# Fitting an antibody to a fungal sulfur carrier

An arginine near the N-terminus stood out in this site as its only basic residue, sharing the surface with several acidic side chains and a hydrophobic patch. The target was the sulfur carrier subunit of a fungal molybdopterin synthase, and the binder was an antibody Fv.

Target sequence: MAGVRPPPGHFVLLYFASAHTCTGRESEFFSAPMTIAELCKRLQLQYPGIGKILQSSTLTINLDYVPDNAASTAIQEGDEIAIIPPVSSG

Starting design: VH: EVQLVQSGAEVKKPGASVKVSCKASGYSFSISFIHWVRQAPGQGLEWIGGIQPGSGVAVYRRKFQGRVTMTADTSTSTVYMELSSLRSEDTAVYYCARPERRGQLPVWGQGTLVTVSS VL: DVQVTQSPSSLSASVGDRVTITCRSSQSNSASIGSKHMSWYLHKPGKAPQLLIYEATKRASGVPDRFSGSGSGTDFTLTISSLQPEDFATYYCMQLSLTDSTFGQGTKVEIK

Folding the sequences together gives this model.
Amino acid sequence: MAGVRPPPGHFVLLYFASAHTCTGRESEFFSAPMTIAELCKRLQLQYPGIGKILQSSTLTINLDYVPDNAASTAIQEGDEIAIIPPVSSG
Amino acid sequence: EVQLVQSGAEVKKPGASVKVSCKASGYSFSISFIHWVRQAPGQGLEWIGGIQPGSGVAVYRRKFQGRVTMTADTSTSTVYMELSSLRSEDTAVYYCARPERRGQLPVWGQGTLVTVSS
Amino acid sequence: DVQVTQSPSSLSASVGDRVTITCRSSQSNSASIGSKHMSWYLHKPGKAPQLLIYEATKRASGVPDRFSGSGSGTDFTLTISSLQPEDFATYYCMQLSLTDSTFGQGTKVEIK
């Protein structure tokens, strides 16, 4: 996936691995601002089964990992969010 | 500390392919993306793409789509960048680099010279 | 694709000079990524690039305080307050993104 920049007023969410499989999408734009908690709630309503994937995935904002206790973190215009499922090896 | 060690220099003919390796040590390999950047003689730095080793997910700059493939072997903590249909303008030093938090590339491999000559 | 334009392409300076390099990122039909993704690198032939500044204004570990970064939005500046012999190199700004990372074209700082 290349050149995925959100339009003004939006952020981009990138779906990797099983998140891509679950949604059928490589990426999706959402209106900013939104919190991580709001995003996750929206995704669970829109994509059945993504809740399990989110539970085990690392989320990042602009290459920074989002800690589990940071659900109120605001996502701003131009931000790049990634859902990165872990490799099951340990 | 985190280190990235790349494979040695390569000489290739036009039309061939090259596969450069980048071995990571000192940290968890599977979660962080590894980026590839090159510099041709007399030119600036050019981002090629990156791969997340755990999932195998790769992102390529549009210019390189169709010619570049990035793969990972998590058992050896090694990523590979393969560039096909080589041309003389692909002569460059190729670097792997690893992001740290906050949108920065503090860790770089030592570079791999790829020379494409007839 | 996002474009990042650096100015000047090259400059000649003496030890002790103050050097200023500017970097502008494209905003044509995309949201600006802003200062959180702007970084500056030093690159010498035969060596890997070295991170100097991240998040537009923050010095990387071990980087002398003569290096400073400023700017926001689309316009960014690297300043070297008093050029030292080891600072003759090519400097790059970079807009780092998971999907579309872009370097400026570089600024070569040469000895006068």

All structures and binding effects here were computed rather than measured, and may be mistaken. Numbering is sequential along each chain and follows no antibody scheme. Binder residues are marked heavy or light, and unmarked residues belong to the target.

At the start, the light chain lay against that arginine, R5, hydrogen-bonded to N62 and E80, and covered L14, F16 and L63. The heavy chain met F16, D64, Y65 and I84. Each mutant was made from, and compared with, the best design so far, called the template.

## 1. Heavy V57→G + light S30→T

Heavy V57→G + light S30→T gave a predicted loss. In the template, heavy V57 rested on F16 and light S30 on R5, but the mutant could not be placed reliably. Glycine removed a hydrophobic side chain and threonine added a branch, and either could have been responsible.

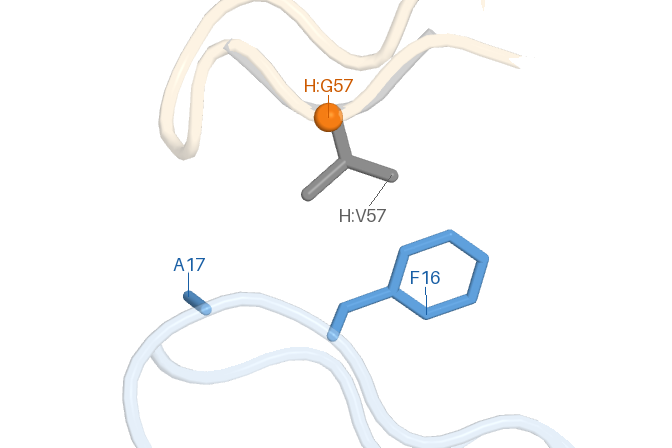
Heavy V57→G near F16 and A17, with the mutant laid onto the template's pose, the old side chain gray, the replacement orange and target residues blue. Throughout, dashed lines are the polar contacts of just the one model drawn; the description keeps to bonds found in a majority of the models.

## 2. Heavy F33→L + light I33→V

A large predicted loss followed heavy F33→L + light I33→V. Heavy F33 had leaned on I84 and light I33 on R5, and no dependable binding arrangement emerged without them. Both replacements were hydrophobic but smaller, so at least one may have fallen short of its partner.

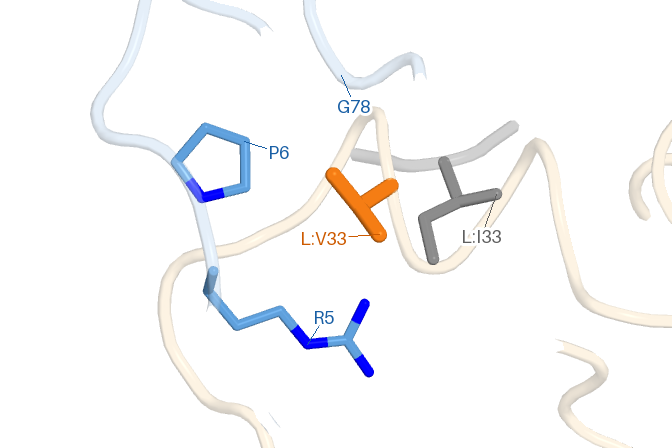
Light I33→V beside R5, P6 and G78.

## 3. Light S97→K

Light S97→K brought a predicted loss. The serine, in CDR-L3, had hydrogen-bonded to E80. Lysine might seem a natural partner for glutamate, but it was probably too long for this spot, or unwelcome near the positive R5. The mutant's pose was too uncertain to tell.

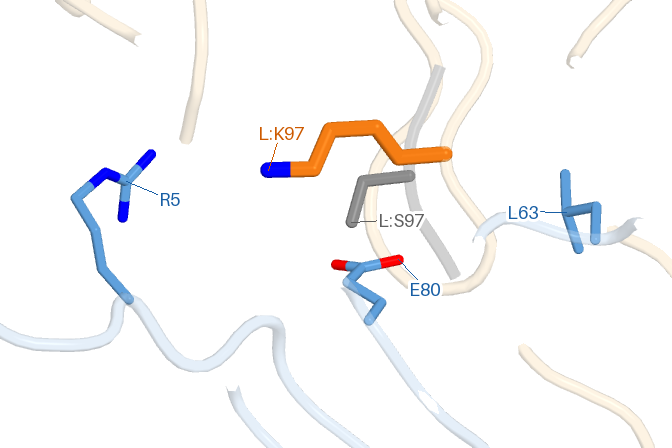
Light S97→K with R5, L63 and E80.

## 4. Light L96→Y

For light L96→Y, the predicted loss was large. The leucine had made a hydrophobic contact with L63, whereas the mutant had no convincing placement. A bulky, rigid ring with a polar tip plausibly did not fit the space that leucine had filled.

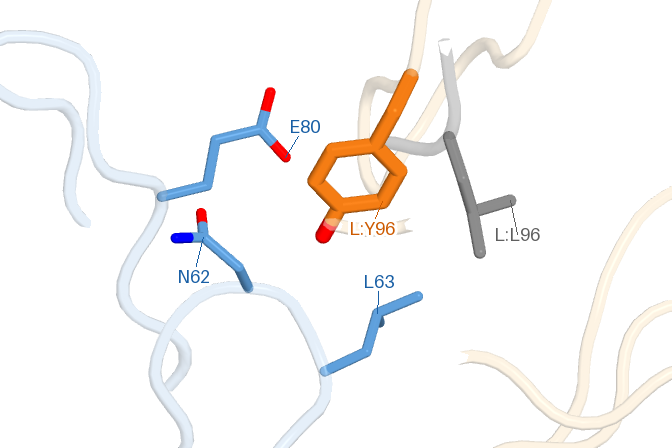
Light L96→Y near N62, L63 and E80.

## 5. Heavy R102→H

Heavy R102→H produced a large predicted loss. This CDR-H3 arginine had bonded to D64 through its backbone, which histidine could in principle also do. With the mutant's pose unresolved, the contacts did not explain the result.

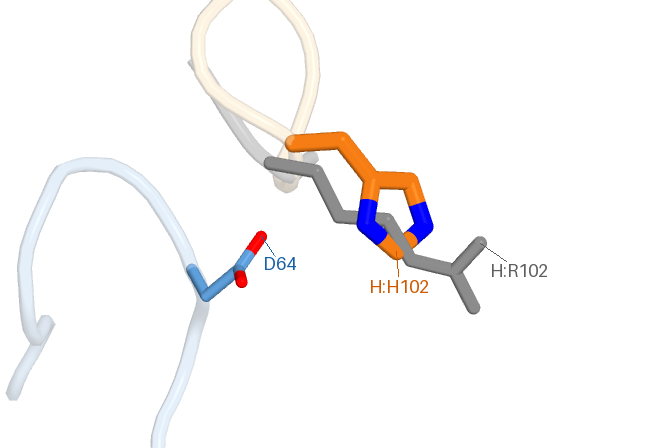
Heavy R102→H beside D64, with the mutant laid onto the template's pose.

## 6. Heavy G54→Y

Heavy G54→Y left predicted binding essentially unchanged. The glycine had only grazed V87, and the tyrosine found no lasting partner, while heavy Q52 slipped off I84. The added ring apparently had nothing useful within reach. The starting design remained the template.

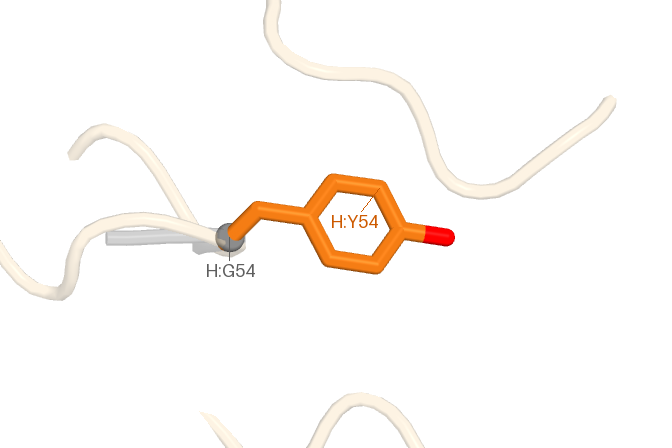
Heavy G54→Y, with the old binder laid onto the new pose and no target residue close enough to draw.

## 7. Light I33→F + light Q95→E

Light I33→F + light Q95→E gave a large predicted gain and became the template. Where light I33 had touched only R5, the phenylalanine spread across R5, P6 and G78. Light Q95 had merely brushed R5, but glutamate, similar in shape and negatively charged, formed a salt bridge with it.

A broad ring and a countercharge both suit an arginine, although their shares of the gain could not be separated. Elsewhere, heavy S55 gained a backbone hydrogen bond with V87, and light T99 lost its bond to E80.

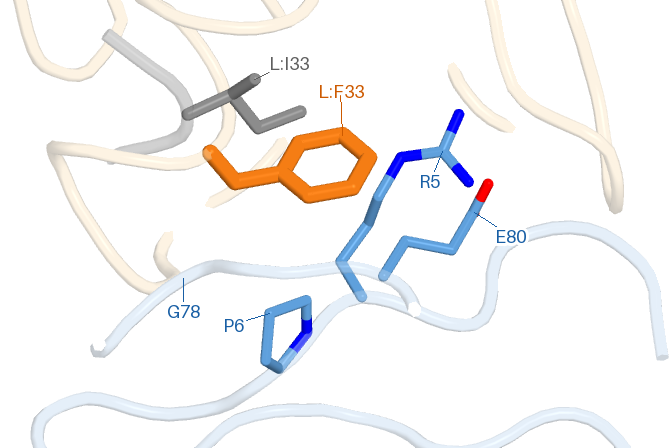
Light I33→F with R5, P6, G78 and E80.

## 8. Heavy Q52→F + light H37→L

Heavy Q52→F + light H37→L resulted in a predicted loss. Heavy F52 kept the contact with I84 and added T60 and Y65, though heavy F33 came off I84. Light L37 still lay against N62 but gave up the histidine's hydrogen bond to it and its contact with E80. Putting leucine among polar partners was a plausible cost, though it was not tested alone.

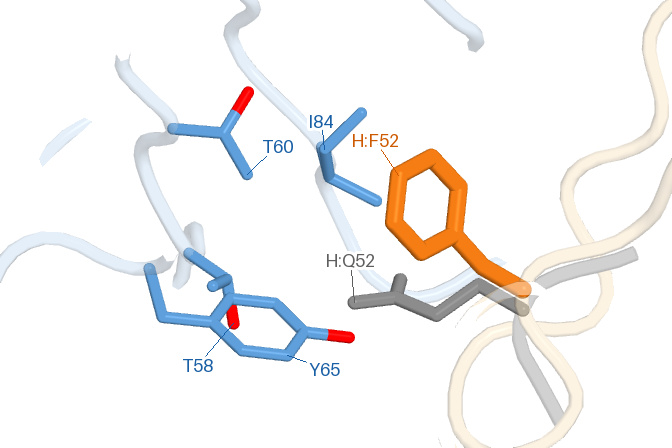
Heavy Q52→F among T58, T60, Y65 and I84.

## 9. Heavy Q52→Y

With heavy Q52→Y, the prediction held level, and the template was kept. Like phenylalanine, tyrosine reached beyond I84 to T60 and Y65, and again heavy F33 lost I84. The new packing may simply have offset the old. This also hinted that light H37→L had been the costly part of the previous mutant.

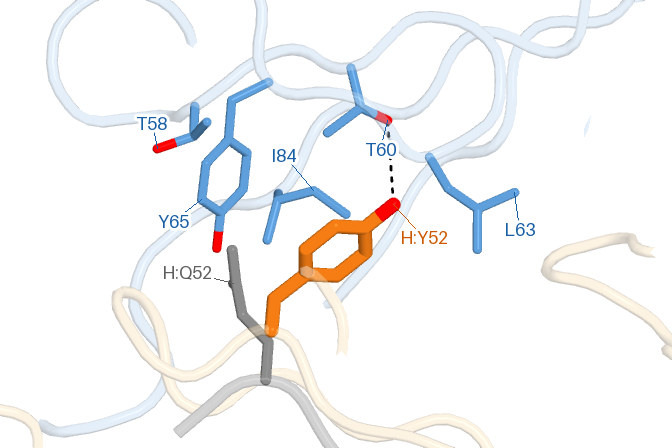
Heavy Q52→Y among T58, T60, L63, Y65 and I84.

## 10. Light N29→Q + light K36→D

The outcome of light N29→Q + light K36→D was a large predicted loss. Light K36 had formed a salt bridge with D79 and a hydrogen bond to the E77 backbone. Aspartate lost both and put a negative charge beside D79. Repulsion was the likeliest explanation, but light Q29 also gave up most of the asparagine's contact with R5, and light S97 lost a hydrogen bond to R5.

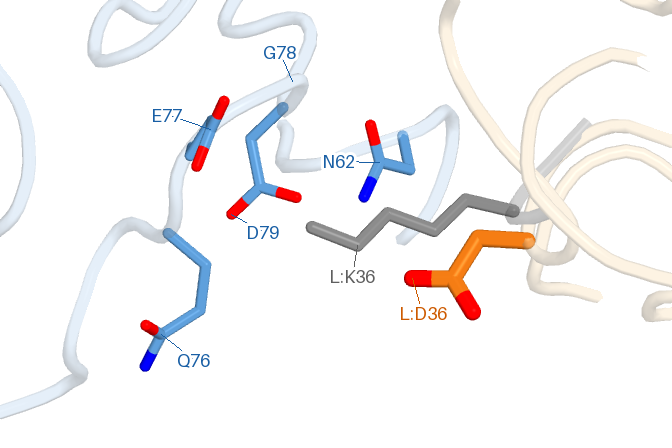
Light K36→D with N62, Q76, E77, G78 and D79.

## 11. Light H37→R

Light H37→R led to a predicted loss. Arginine preserved the histidine's contacts with N62 and E80, and also reached L63 and bonded to the G78 backbone. However, heavy R101 came off D64, light V2 shifted from G3 to R5, and light N29 left R5. The longer side chain may have unsettled the wider interface even as its own contacts grew.

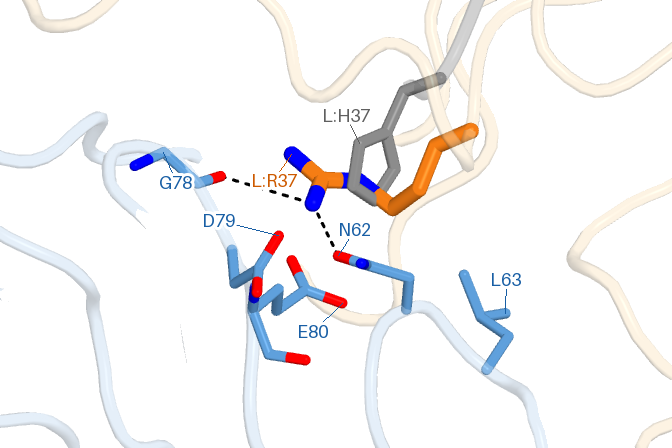
Light H37→R with N62, L63, G78, D79 and E80.

## 12. Heavy P99→N

Heavy P99→N yielded a predicted gain and was carried forward. The proline had made no consistent contact with the target, whereas asparagine settled against L63. As the only replacement, it could take the credit. The benefit may have come from that packing or from freeing the CDR-H3 backbone of proline's constraint.

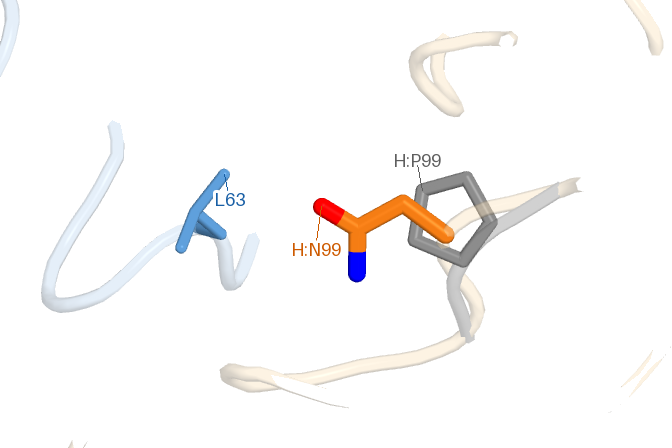
Heavy P99→N beside L63.

## 13. Light S30→D + light D100→G

Light S30→D + light D100→G was predicted to be neutral and was not kept. Light D30 retained the backbone bond with P6, lay against P8, E77 and G78, and bonded to the G9 backbone. Yet it traded the serine's hydrogen bond to E77 for a close approach of like charges. Light G100 lost the aspartate's backbone bond to R5. These benefits and costs seemed to cancel.

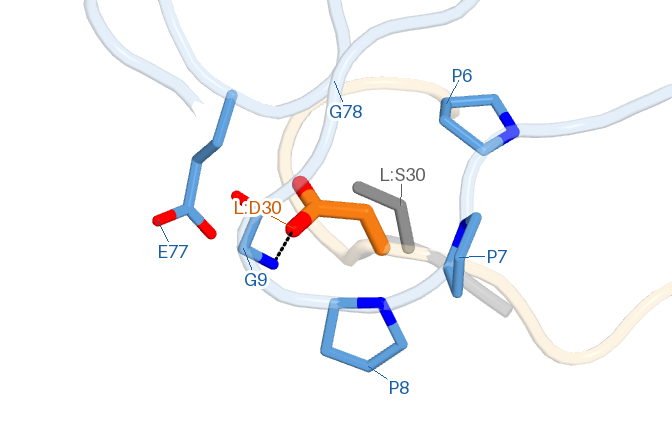
Light S30→D with P6, P7, P8, G9, E77 and G78.

## 14. Heavy V57→F + heavy R102→G

Heavy V57→F + heavy R102→G came out as a predicted loss. Heavy V57 had by now spanned F16, I84 and V87. Phenylalanine lost V87, while heavy Q52 came off I84 and heavy V59 off F16, suggesting crowding. Glycine removed heavy R102's faint contacts with N62, L63 and D64, and may also have loosened the loop.

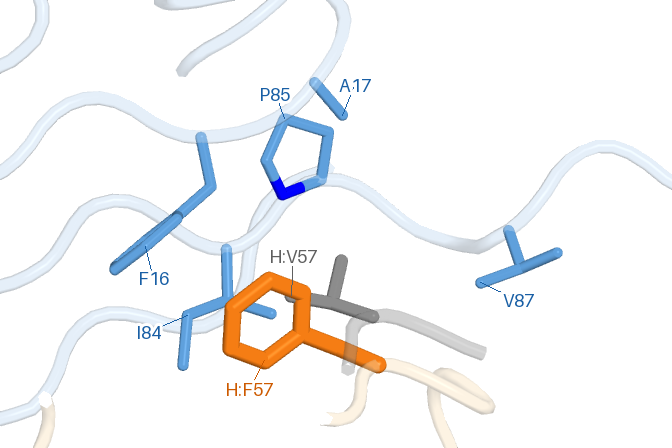
Heavy V57→F with F16, A17, I84, P85 and V87.

## 15. Heavy S55→I + heavy N99→T

Heavy S55→I + heavy N99→T caused a large predicted loss. Isoleucine lay against I84 and V87 but lost the serine's backbone hydrogen bond with V87, and heavy V57 and heavy V59 each shed some packing. A branched side chain may have distorted this part of CDR-H2. Heavy T99 still touched L63, although that did not show it was harmless.

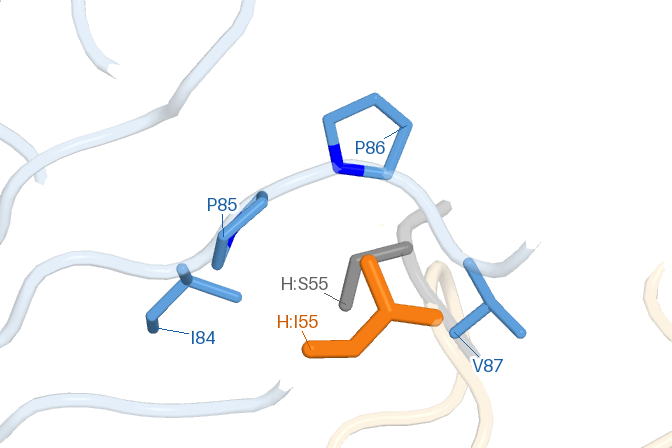
Heavy S55→I beside I84, P85, P86 and V87.

## 16. Heavy I31→H + heavy Q52→Y

Heavy I31→H + heavy Q52→Y delivered a predicted gain, and both entered the template. Histidine rested on Y65 as isoleucine had. Tyrosine extended the glutamine's contact with I84 to T60, L63 and Y65, and hydrogen-bonded to the L63 backbone. Heavy F33 moved from I84 to L63, while heavy N99 and the heavy R102 backbone bonded to D64.

The same tyrosine had been neutral in mutant 9. Its context seemed to matter, but the difference could have come from heavy H31, the already adopted heavy N99, or both.

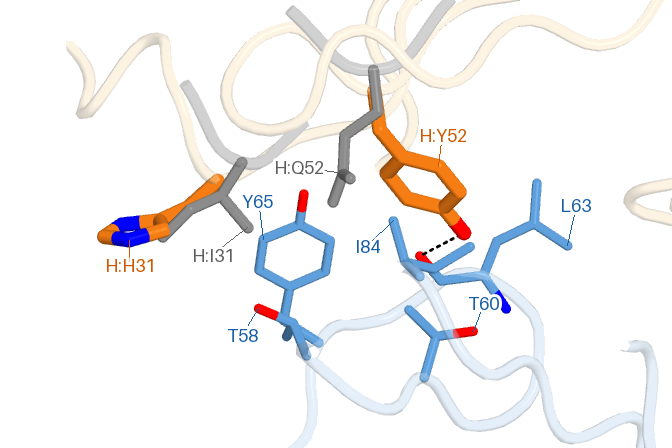
Heavy I31→H + heavy Q52→Y among T58, T60, L63, Y65 and I84.

## 17. Heavy G56→D

Heavy G56→D made no appreciable difference to the prediction, so the template stood. Glycine had scarcely reached V87. Aspartate lay against it and hydrogen-bonded with the P85 backbone and with S88, but heavy S55 lost its bond with V87. Near the target's C-terminus, the new bonds may have done little more than replace the old one.

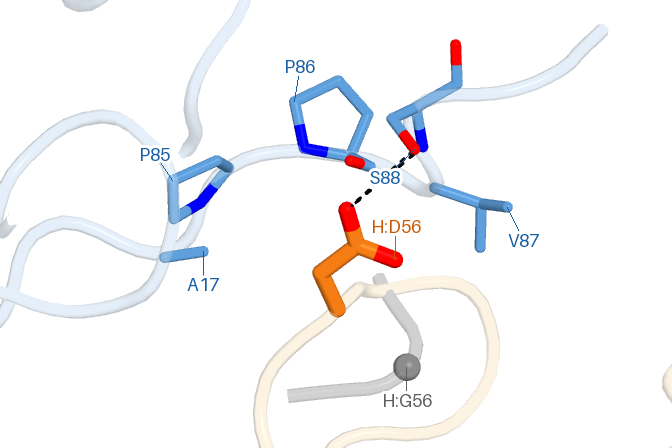
Heavy G56→D with A17, P85, P86, V87 and S88, with the old binder laid onto the new pose.

## The best design

Mutant 16 ranked highest overall, a large predicted gain over the start. It carried heavy I31→H + heavy Q52→Y + heavy P99→N + light I33→F + light Q95→E, and its interface was predicted with confidence.

Final design: VH: EVQLVQSGAEVKKPGASVKVSCKASGYSFSHSFIHWVRQAPGQGLEWIGGIYPGSGVAVYRRKFQGRVTMTADTSTSTVYMELSSLRSEDTAVYYCARNERRGQLPVWGQGTLVTVSS VL: DVQVTQSPSSLSASVGDRVTITCRSSQSNSASFGSKHMSWYLHKPGKAPQLLIYEATKRASGVPDRFSGSGSGTDFTLTISSLQPEDFATYYCMELSLTDSTFGQGTKVEIK

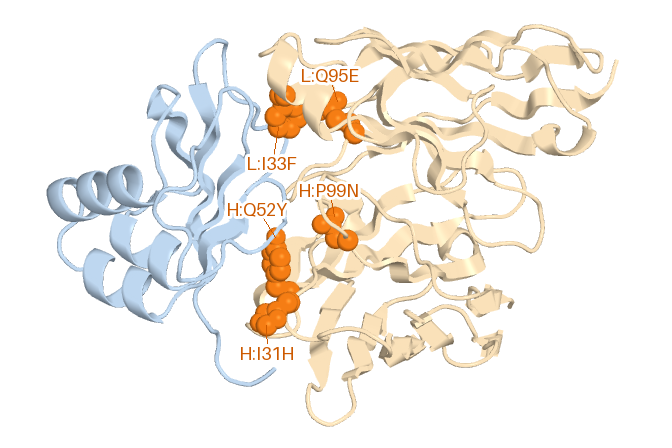
The whole final complex, with the target pale blue, the binder pale orange and side chains that differ from the start as orange spheres.

## What this target wants from a binder

Around R5, the predictions favored an aromatic ring at light 33 together with an acid at light 95. The neighboring polar surface suited lysine at light 36 for D79, histidine at light 37 for N62, and a small hydrogen-bonding serine at light 97 for R5 and E80.

On the hydrophobic patch, the favored design kept leucines at light 96 and light 98, together covering L14, F16 and L63, and a compact valine at heavy 57 against F16 and I84. Around L63, D64 and Y65, the predictions preferred a combination of aromatic rings at heavy 33 and heavy 52, histidine at heavy 31, asparagine at heavy 99 and the original arginine at heavy 102.

Single replacements argued against more bulk at light 37, light 96 or light 97, and against histidine at heavy 102. Paired replacements cautioned, less directly, against an acid facing D79, shrinking the hydrophobic side chains, a ring at heavy 57 or branching at heavy 55. Larger residues at heavy 54 and heavy 56 offered no predicted benefit, and extra contacts at one position often brought none when its neighbors lost theirs.